Researcher: The target is the DUF1798 domain-containing protein from Paenibacillus.

Target sequence: MGELIEEIEQIITMYKLNLERQKKYYDYPFTNNTAHYYQLMMIQKSLEAWTSCLEKLKKYKKDRWGPIEPRKSKEFEKRIKLEKEGVPGFITPRTIEAMLVYTKQLESRIEQVEGELLSFQRAQQ

Starting binder: MTKEELIEKVREILDAVEGIDEDFISEDGLEELIDKLVKLDDPELTEKFYEAVENLAIYYAAKAENGGFNLSMEKYMEYEDKGYDALNEIMKL

Backbone model:
């Protein structure tokens, strides 16, 4: 969890740096301002999305785990397949956020099941 | 060095780099720099201009490939420094 938060913080830092550089280039007289403005908007939207993802991860770390949504792995597999086939927008920071929430819920359930199994095994001795 | 010679060289550089979208870089966008280089008439500065145009062309070609995820952020910044910033420094002269 801490390593993932640090990685996302690094992504956010890189987007902030990139945004600052692209704003500088937007002001150069030899830049195509229309195309460059579009890139600025995309960078800013990406930064907002990653910042929202980080905020939710930090809040989620503080909150108790809620009920696991059943069987979301097939939806994630479908999104990954579509992205690999060249259809963009199926894997976003929000997609990664959802995968993380689901994974953490599954890990908690696995730990619970493993503990129950060990208790059952000991009761049979 | 004449204006036409500089334009011809820029065309040669841009034509040599595959995958450039002309909406991002063109002779028309570089005209003010070209006019300045004609006035300054400095072969060393003109060579720096050619190198900067080439770096910017490679930058745009790389960004067009695979949605721009084909190079690291550090590598893109290197091309920006050698292209955009180098051209801007010439413009300030």
């Amino acid at each position: 969890m801490g390593e993932l938060i640090e990685e996302i913080e690094q992504i956010i830092t890189m987007y902030k740096l990139n945004l600052e550089r692209q704003k500088k280039y937007y002001d150069y007289p030899f830049t195509n301002n229309t195309a460059h403005y579009y890139q600025l908007m995309m960078i800013q939207k990406s930064l907002e999305a990653w910042t929202s993802c980080l905020e939710k991860l930090k809040k989620y770390k503080k909150d108790r785990w809620g009920p696991i949504e059943p069987r979301k792995s097939k939806e994630f597999e479908k999104r990954i397949k579509l992205e690999k086939e060249g259809v963009p927008g199926f894997i976003t920071p929000r997609t990664i956020e959802a995968m993380l929430v689901y994974t953490k819920q599954l890990e908690s359930r696995i730990e619970q099941v493993e503990g129950e199994l060990l208790s059952f095994q000991r009761a049979q001795q | 060095m004449t204006k036409e010679e500089l334009i011809e060289k820029v065309r040669e550089i841009l034509d040599a780099v595959e995958g450039i979208d002309e909406d991002f870089i063109s002779e028309d966008g570089l005209e003010e720099l070209i006019d300045k280089l004609v006035k300054l008439d400095d072969p060393e500065l003109t060579e720096k201009f050619y190198e900067a145009v080439e770096n910017l062309a490679i930058y745009y070609a790389a960004k067009a490939e695979n949605g721009g995820f084909n190079l690291s952020m550090e590598k893109y910044m290197e091309y920006e420094d050698k292209g955009y910033d180098a051209l801007n420094e010439i413009m300030k002269l």

Modeller: All structures and binding effects here are computed predictions, with no experimental measurements behind them.

Researcher: Were the binder to carry leucine in place of Gly29 and phenylalanine in place of Leu87, how would it fare against the starting design, our baseline?

Modeller: Likely far worse. Gly29 in helix 2 grazes the target's Phe30, and Leu87 in helix 4 rests against it. The mutant has no reliable predicted placement. Both mutations add bulk near one ring, so crowding is plausible, but neither can be singled out.

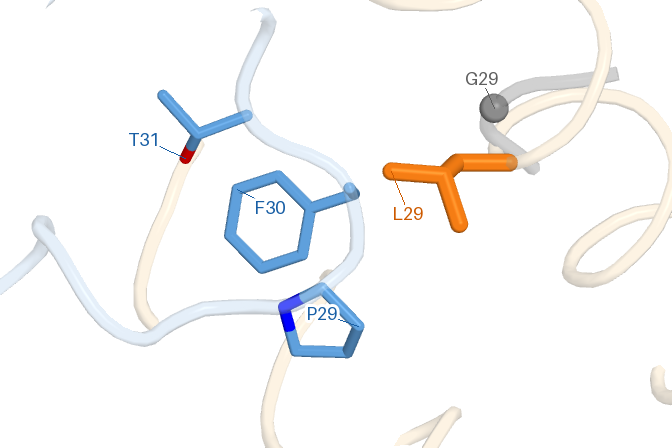
Leucine in place of Gly29 near target Pro29, Phe30 and Thr31, with the old side chain gray, the new orange and target residues blue. Only one of the repeated predictions is pictured each time, with dashes for its possible hydrogen bonds; a bond that most other predictions lack is treated as absent in the text.

Researcher: How does lysine in place of binder Ser72 compare with the baseline in affinity?

Modeller: It is predicted to outperform it, and becomes the baseline. Neither residue at this helix 4 position holds a lasting target contact. Nearby, binder Phe69 settles against target Met14, Tyr15 and Asn18, while binder Met73 leaves Met14 and Asn18, so the benefit may be indirect.

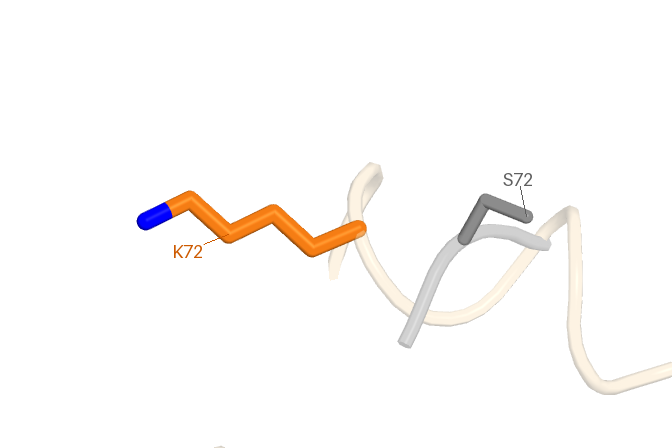
Lysine in place of Ser72, with no target residue close enough to draw.

Researcher: Does phenylalanine in place of Met91 make the binder a weaker or stronger partner?

Modeller: Apparently neither, by prediction. Both side chains lie against the target's loop residues Pro29 and Phe30 from helix 4, suggesting that either hydrophobic shape serves. Met91 stays.

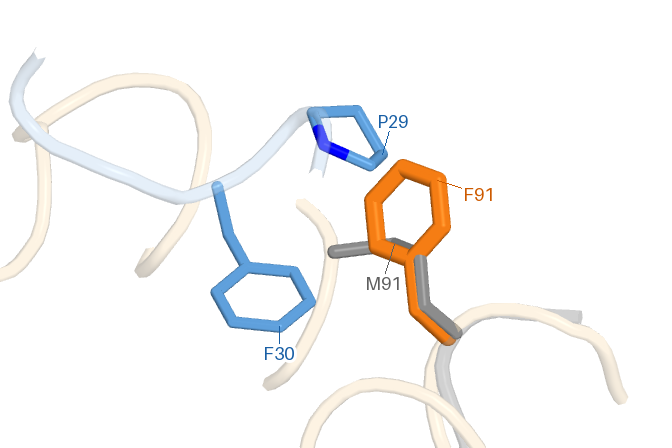
Phenylalanine in place of Met91, beside target Pro29 and Phe30.

Researcher: How would the binder fare with leucine in place of Lys63 and proline in place of Leu71?

Modeller: Likely better, and both carry forward. In helix 3, leucine gives up lysine's hydrogen bond to target Gln39, which binder Glu22 now bonds. Proline keeps leucine's contacts with target Ile11 and Met14, and binder Phe69 gains a backbone hydrogen bond to target Tyr15. Proline may steady the start of helix 4, though the credit cannot be divided.

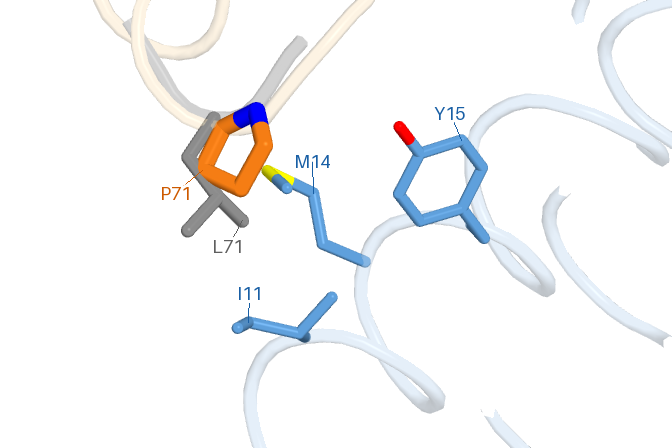
Proline in place of Leu71, beside target Ile11, Met14 and Tyr15.

Researcher: How does a mutant with tyrosine in place of Asn70 and arginine in place of Glu80 compare?

Modeller: Its predicted affinity falls far short. The loop tyrosine engages target Tyr15, Asn18 and Ile43, where asparagine hardly made contact. In helix 4, arginine still reaches target Gln22 and Tyr25 but loses glutamate's salt bridge to target Arg21. Like charges may repel there, though either mutation could be responsible.

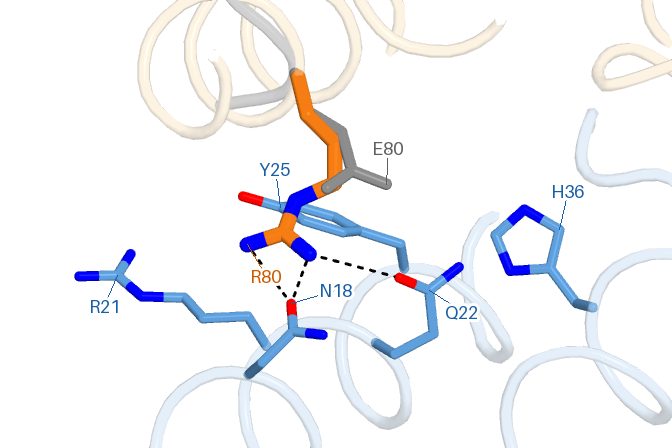
Arginine in place of Glu80, near target Asn18, Arg21, Gln22 and Tyr25.

Researcher: Is the binder weaker or stronger with methionine in place of Phe69?

Modeller: Much weaker, the prediction suggests. From its loop, phenylalanine covers target Met14, Tyr15 and Asn18, whereas methionine reaches only target Ile43. A broad, rigid ring seems to fit this patch better than a flexible chain.

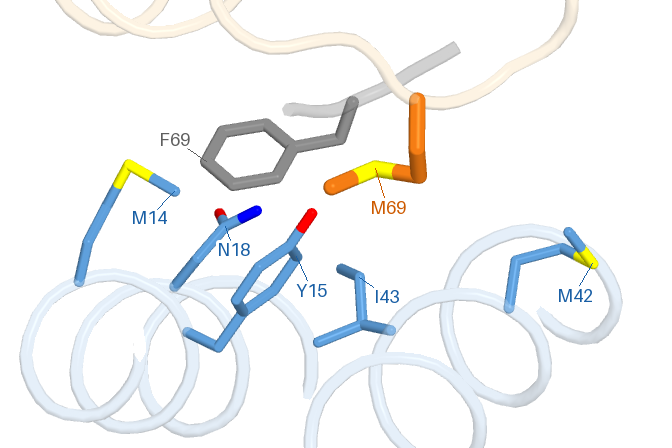
Methionine in place of Phe69, near target Met14, Tyr15, Asn18 and Ile43.

Researcher: Were the binder to carry tyrosine in place of Pro71, how would it fare?

Modeller: Likely worse. Tyrosine keeps target Ile11 but loses Met14, and binder Phe69 drops its backbone bond to target Tyr15. The large ring may sit awkwardly where helix 4 begins.

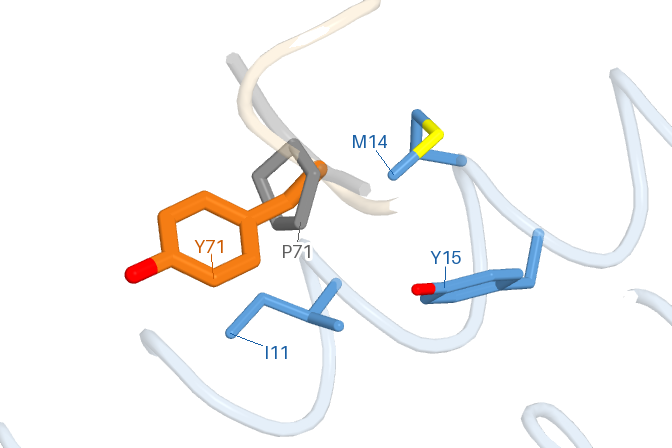
Tyrosine in place of Pro71, near target Ile11, Met14 and Tyr15.

Researcher: How does affinity compare with serine in place of Asp23 and tyrosine in place of Ser26?

Modeller: It is predicted to fall far below the baseline. In this binder loop, Asp23's backbone bonds to target Asn32, and Ser26 bonds to the backbone of target Phe30. Neither replacement keeps a stable contact, and binder Phe24 also releases Asn32. The pairing between the loops appears to come undone, through either mutation or both.

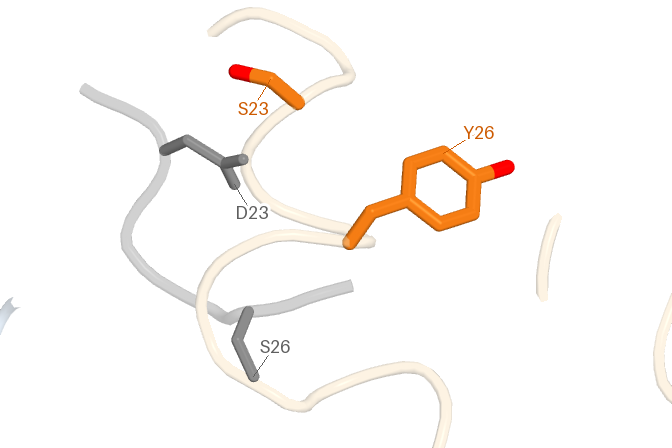
Tyrosine in place of Ser26 and serine in place of Asp23, with the old binder overlaid on the new pose and no target residue near enough to draw.

Researcher: Do isoleucine in place of Leu33 and leucine in place of Phe69 make a weaker or stronger partner?

Modeller: Much weaker, as modelled. Isoleucine in helix 2 preserves the contact with target Phe30. Leucine at 69 keeps target Asn18 and gains Ile43, but no longer lies against Met14 or Tyr15. Given the methionine result, I suspect the missing ring, although isoleucine may contribute.

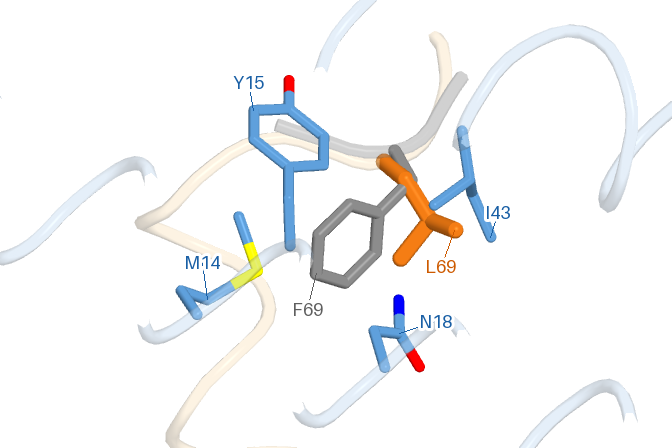
Leucine in place of Phe69, near target Met14, Tyr15, Asn18 and Ile43.

Researcher: How would the binder fare with tyrosine in place of Leu33 and proline in place of Asp85?

Modeller: Likely far worse. Tyrosine touches target Pro29 as well as Phe30, but proline loses aspartate's salt bridge to target Lys24 and hydrogen bond to Tyr28. The binder loop's bonds to target Asn32 also go. Proline could distort helix 4, though its effect is not isolated.

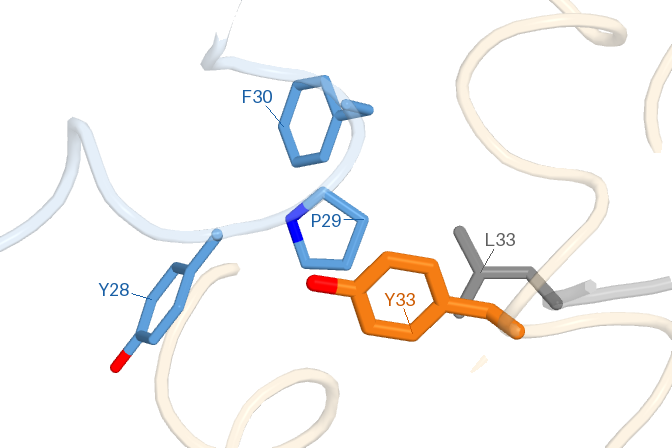
Tyrosine in place of Leu33, near target Tyr28, Pro29 and Phe30.

Researcher: How does isoleucine in place of Asp81 compare with the baseline?

Modeller: It matches it closely in predicted affinity, so aspartate stays. This helix 4 position trades a salt bridge to target Arg21 and a hydrogen bond to Tyr25 for nonpolar contact with Arg21. Binder Asp85 also loses its bonds to target Lys24 and Tyr28. The new packing may offset those losses.

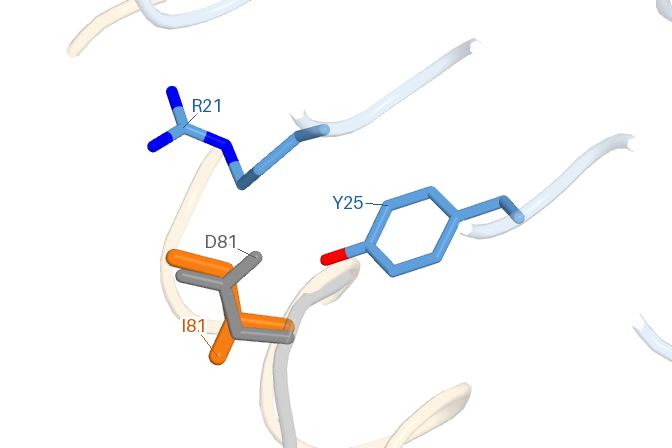
Isoleucine in place of Asp81, beside target Arg21 and Tyr25.

Researcher: Is the binder weaker or stronger with glutamine in place of Tyr60?

Modeller: Neither, the prediction indicates, and it is not kept. Tyrosine's hydrogen bond from helix 3 to target Gln39 disappears, as does binder Glu22's, so bonding to Gln39 seems dispensable.

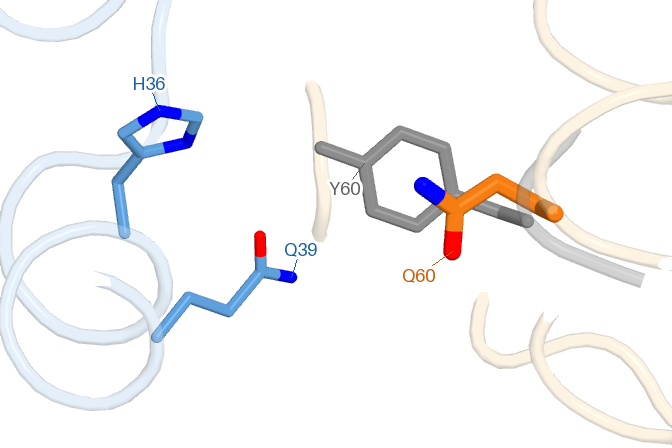
Glutamine in place of Tyr60, near target His36 and Gln39.

Researcher: Were the binder to carry glutamate in place of Asp23, how would it fare?

Modeller: Likely on par, leaving the baseline unchanged. The loop's bond to target Asn32 survives, presumably because it uses the binder's backbone and can tolerate a longer acidic side chain.

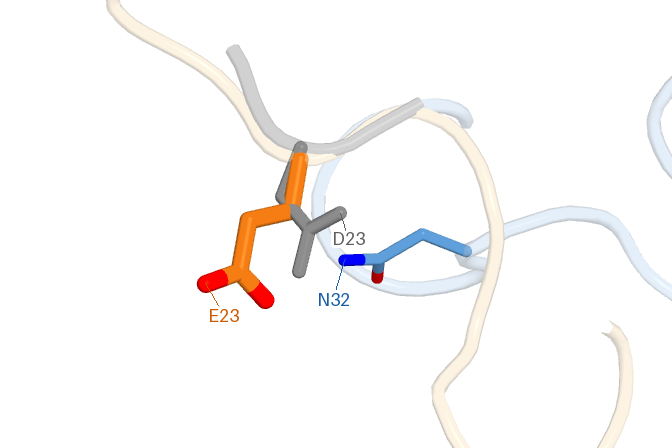
Glutamate in place of Asp23, beside target Asn32.

Researcher: How does phenylalanine in place of Tyr84 compare in affinity?

Modeller: It is predicted to match the baseline, which stays. Either ring nestles among target Tyr25, Tyr28 and Phe30 from helix 4, with phenylalanine exchanging His36 for Thr31. The hydroxyl appears to add little.

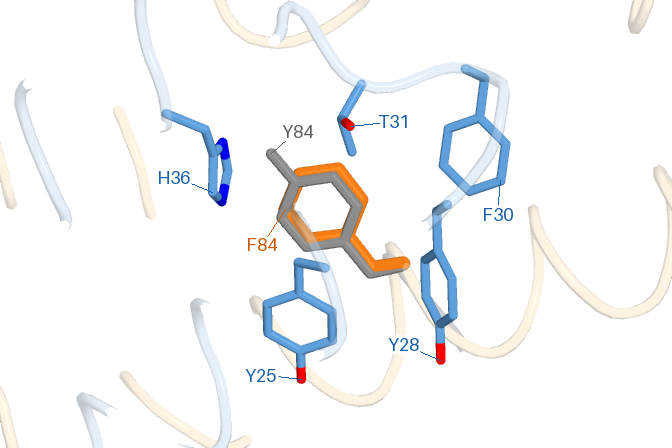
Phenylalanine in place of Tyr84, among target Tyr25, Tyr28, Phe30, Thr31 and His36.

Researcher: Does tyrosine in place of Glu80 give a weaker or stronger partner?

Modeller: Much weaker, by prediction. Tyrosine touches target Arg21, Gln22 and Tyr25 and still hydrogen-bonds to Gln22, but the salt bridge is gone and the binder shifts position. Lost charge and added bulk may both matter.

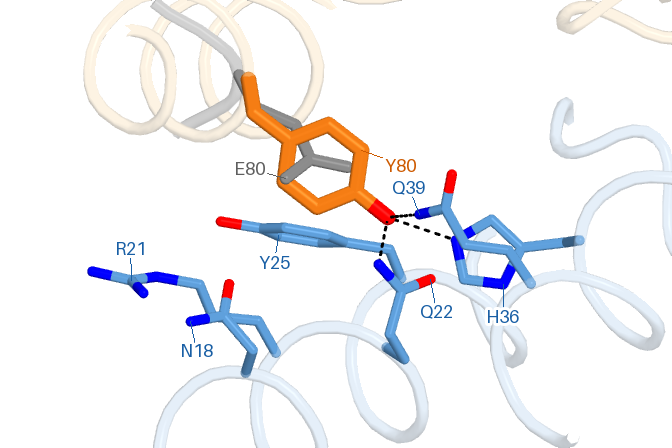
Tyrosine in place of Glu80, near target Arg21, Gln22 and Tyr25.

Researcher: How would the binder fare with lysine in place of Asp81 and tyrosine in place of Leu87?

Modeller: Likely far worse. No dependable bound arrangement emerges, so the new contacts are unknown. Lysine might repel aspartate's former partner, target Arg21, or tyrosine might crowd target Phe30, where leucine fits.

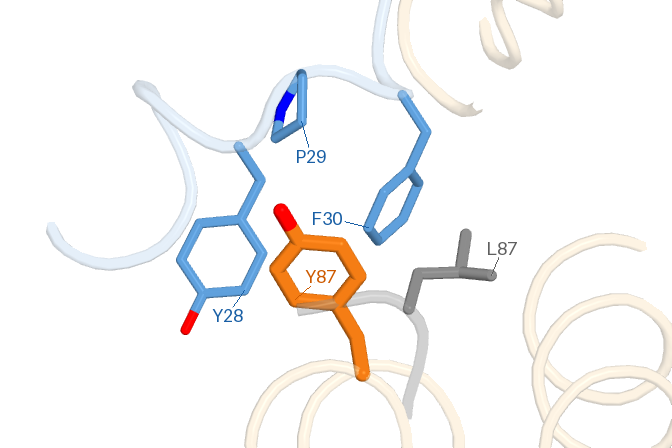
Tyrosine in place of Leu87, near target Tyr28, Pro29 and Phe30.

Researcher: How does aspartate in place of Glu74 compare with the baseline?

Modeller: Its predicted affinity falls far short. Glutamate in helix 4 lies against target Met14, which aspartate scarcely reaches, and binder Phe69 loses Met14 too. The charge is unchanged, so the shorter chain or aspartate's poorer helix propensity may be the cause.

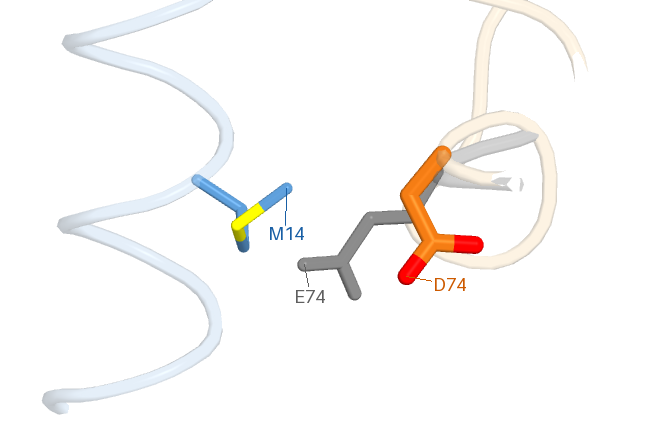
Aspartate in place of Glu74, near target Met14.

Researcher: Is the binder weaker or stronger with valine in place of Glu80?

Modeller: Weaker, as modelled. Valine retains contact with target Tyr25 but cannot bond to Arg21 or Gln22. Together with arginine and tyrosine, this suggests that an acidic side chain suits the site.

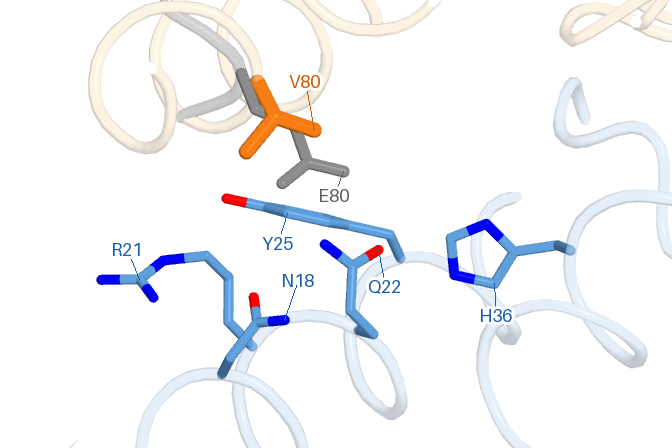
Valine in place of Glu80, near target Arg21, Gln22 and Tyr25.

Researcher: Were the binder to carry leucine in place of Asp81, how would it fare?

Modeller: Likely better, and it becomes the baseline. Leucine gives up the salt bridge but lies against both target Arg21 and Tyr25, with a backbone hydrogen bond to Tyr25. Binder Glu78 now pairs with Arg21. Isoleucine reached only Arg21 and disturbed binder Asp85, so leucine's shape probably matters as well as its hydrophobicity.

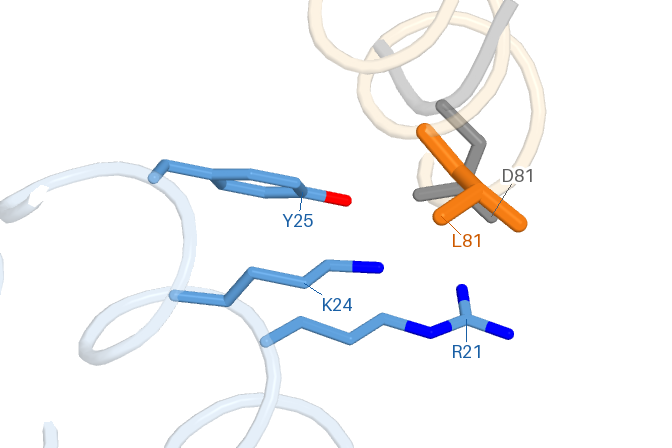
Leucine in place of Asp81, near target Arg21, Lys24 and Tyr25.

Researcher: Which design is best overall?

Modeller: That mutant, which carries leucine in place of Lys63, proline in place of Leu71, lysine in place of Ser72 and leucine in place of Asp81. It is predicted to bind far better than the start, with a confidently modelled interface.

Final binder: MTKEELIEKVREILDAVEGIDEDFISEDGLEELIDKLVKLDDPELTEKFYEAVENLAIYYAALAENGGFNPKMEKYMEYELKGYDALNEIMKL

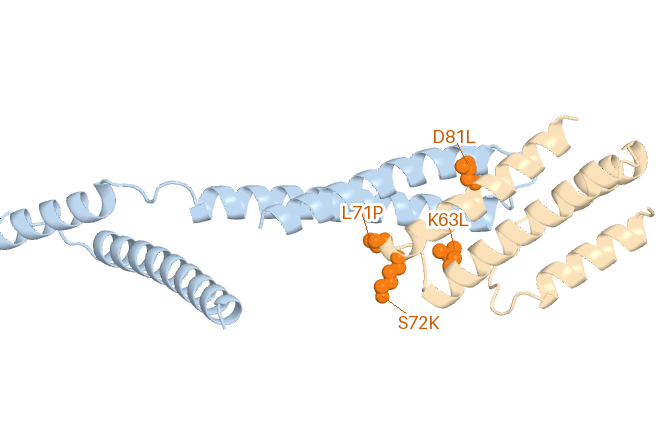
The final complex, with the target pale blue, the binder pale orange and side chains that differ from the start as orange spheres.

Researcher: What does this target want from a binder?

Modeller: The predictions favor helix 4 as the main contact surface, supported by two loops. Around target Ile11, Met14, Tyr15 and Asn18, they favor the binder's aromatic Phe69, compact Pro71 and long Glu74, alongside Met77. Lys72 seems to help indirectly.

Around target Arg21, Gln22 and Tyr25, they favor glutamate at binder position 80 and leucine at 81, with Glu78 supplying the salt bridge. Binder Asp85 pairs with target Lys24 and Tyr28.

Target Phe30 is surrounded by binder Leu33, Tyr84, Leu87, Asn88 and Met91, with phenylalanine tolerated at 84 or 91. The binder's Asp23, Phe24 and Ser26 hold target Asn32 and Phe30 through backbone hydrogen bonds.

The predictions argue against removing the ring at 69, placing tyrosine at 71, shortening Glu74 or replacing the acid at 80. Tyrosine at 26, proline at 85 and aromatic rings at 87 also look risky, though each appears only alongside another mutation.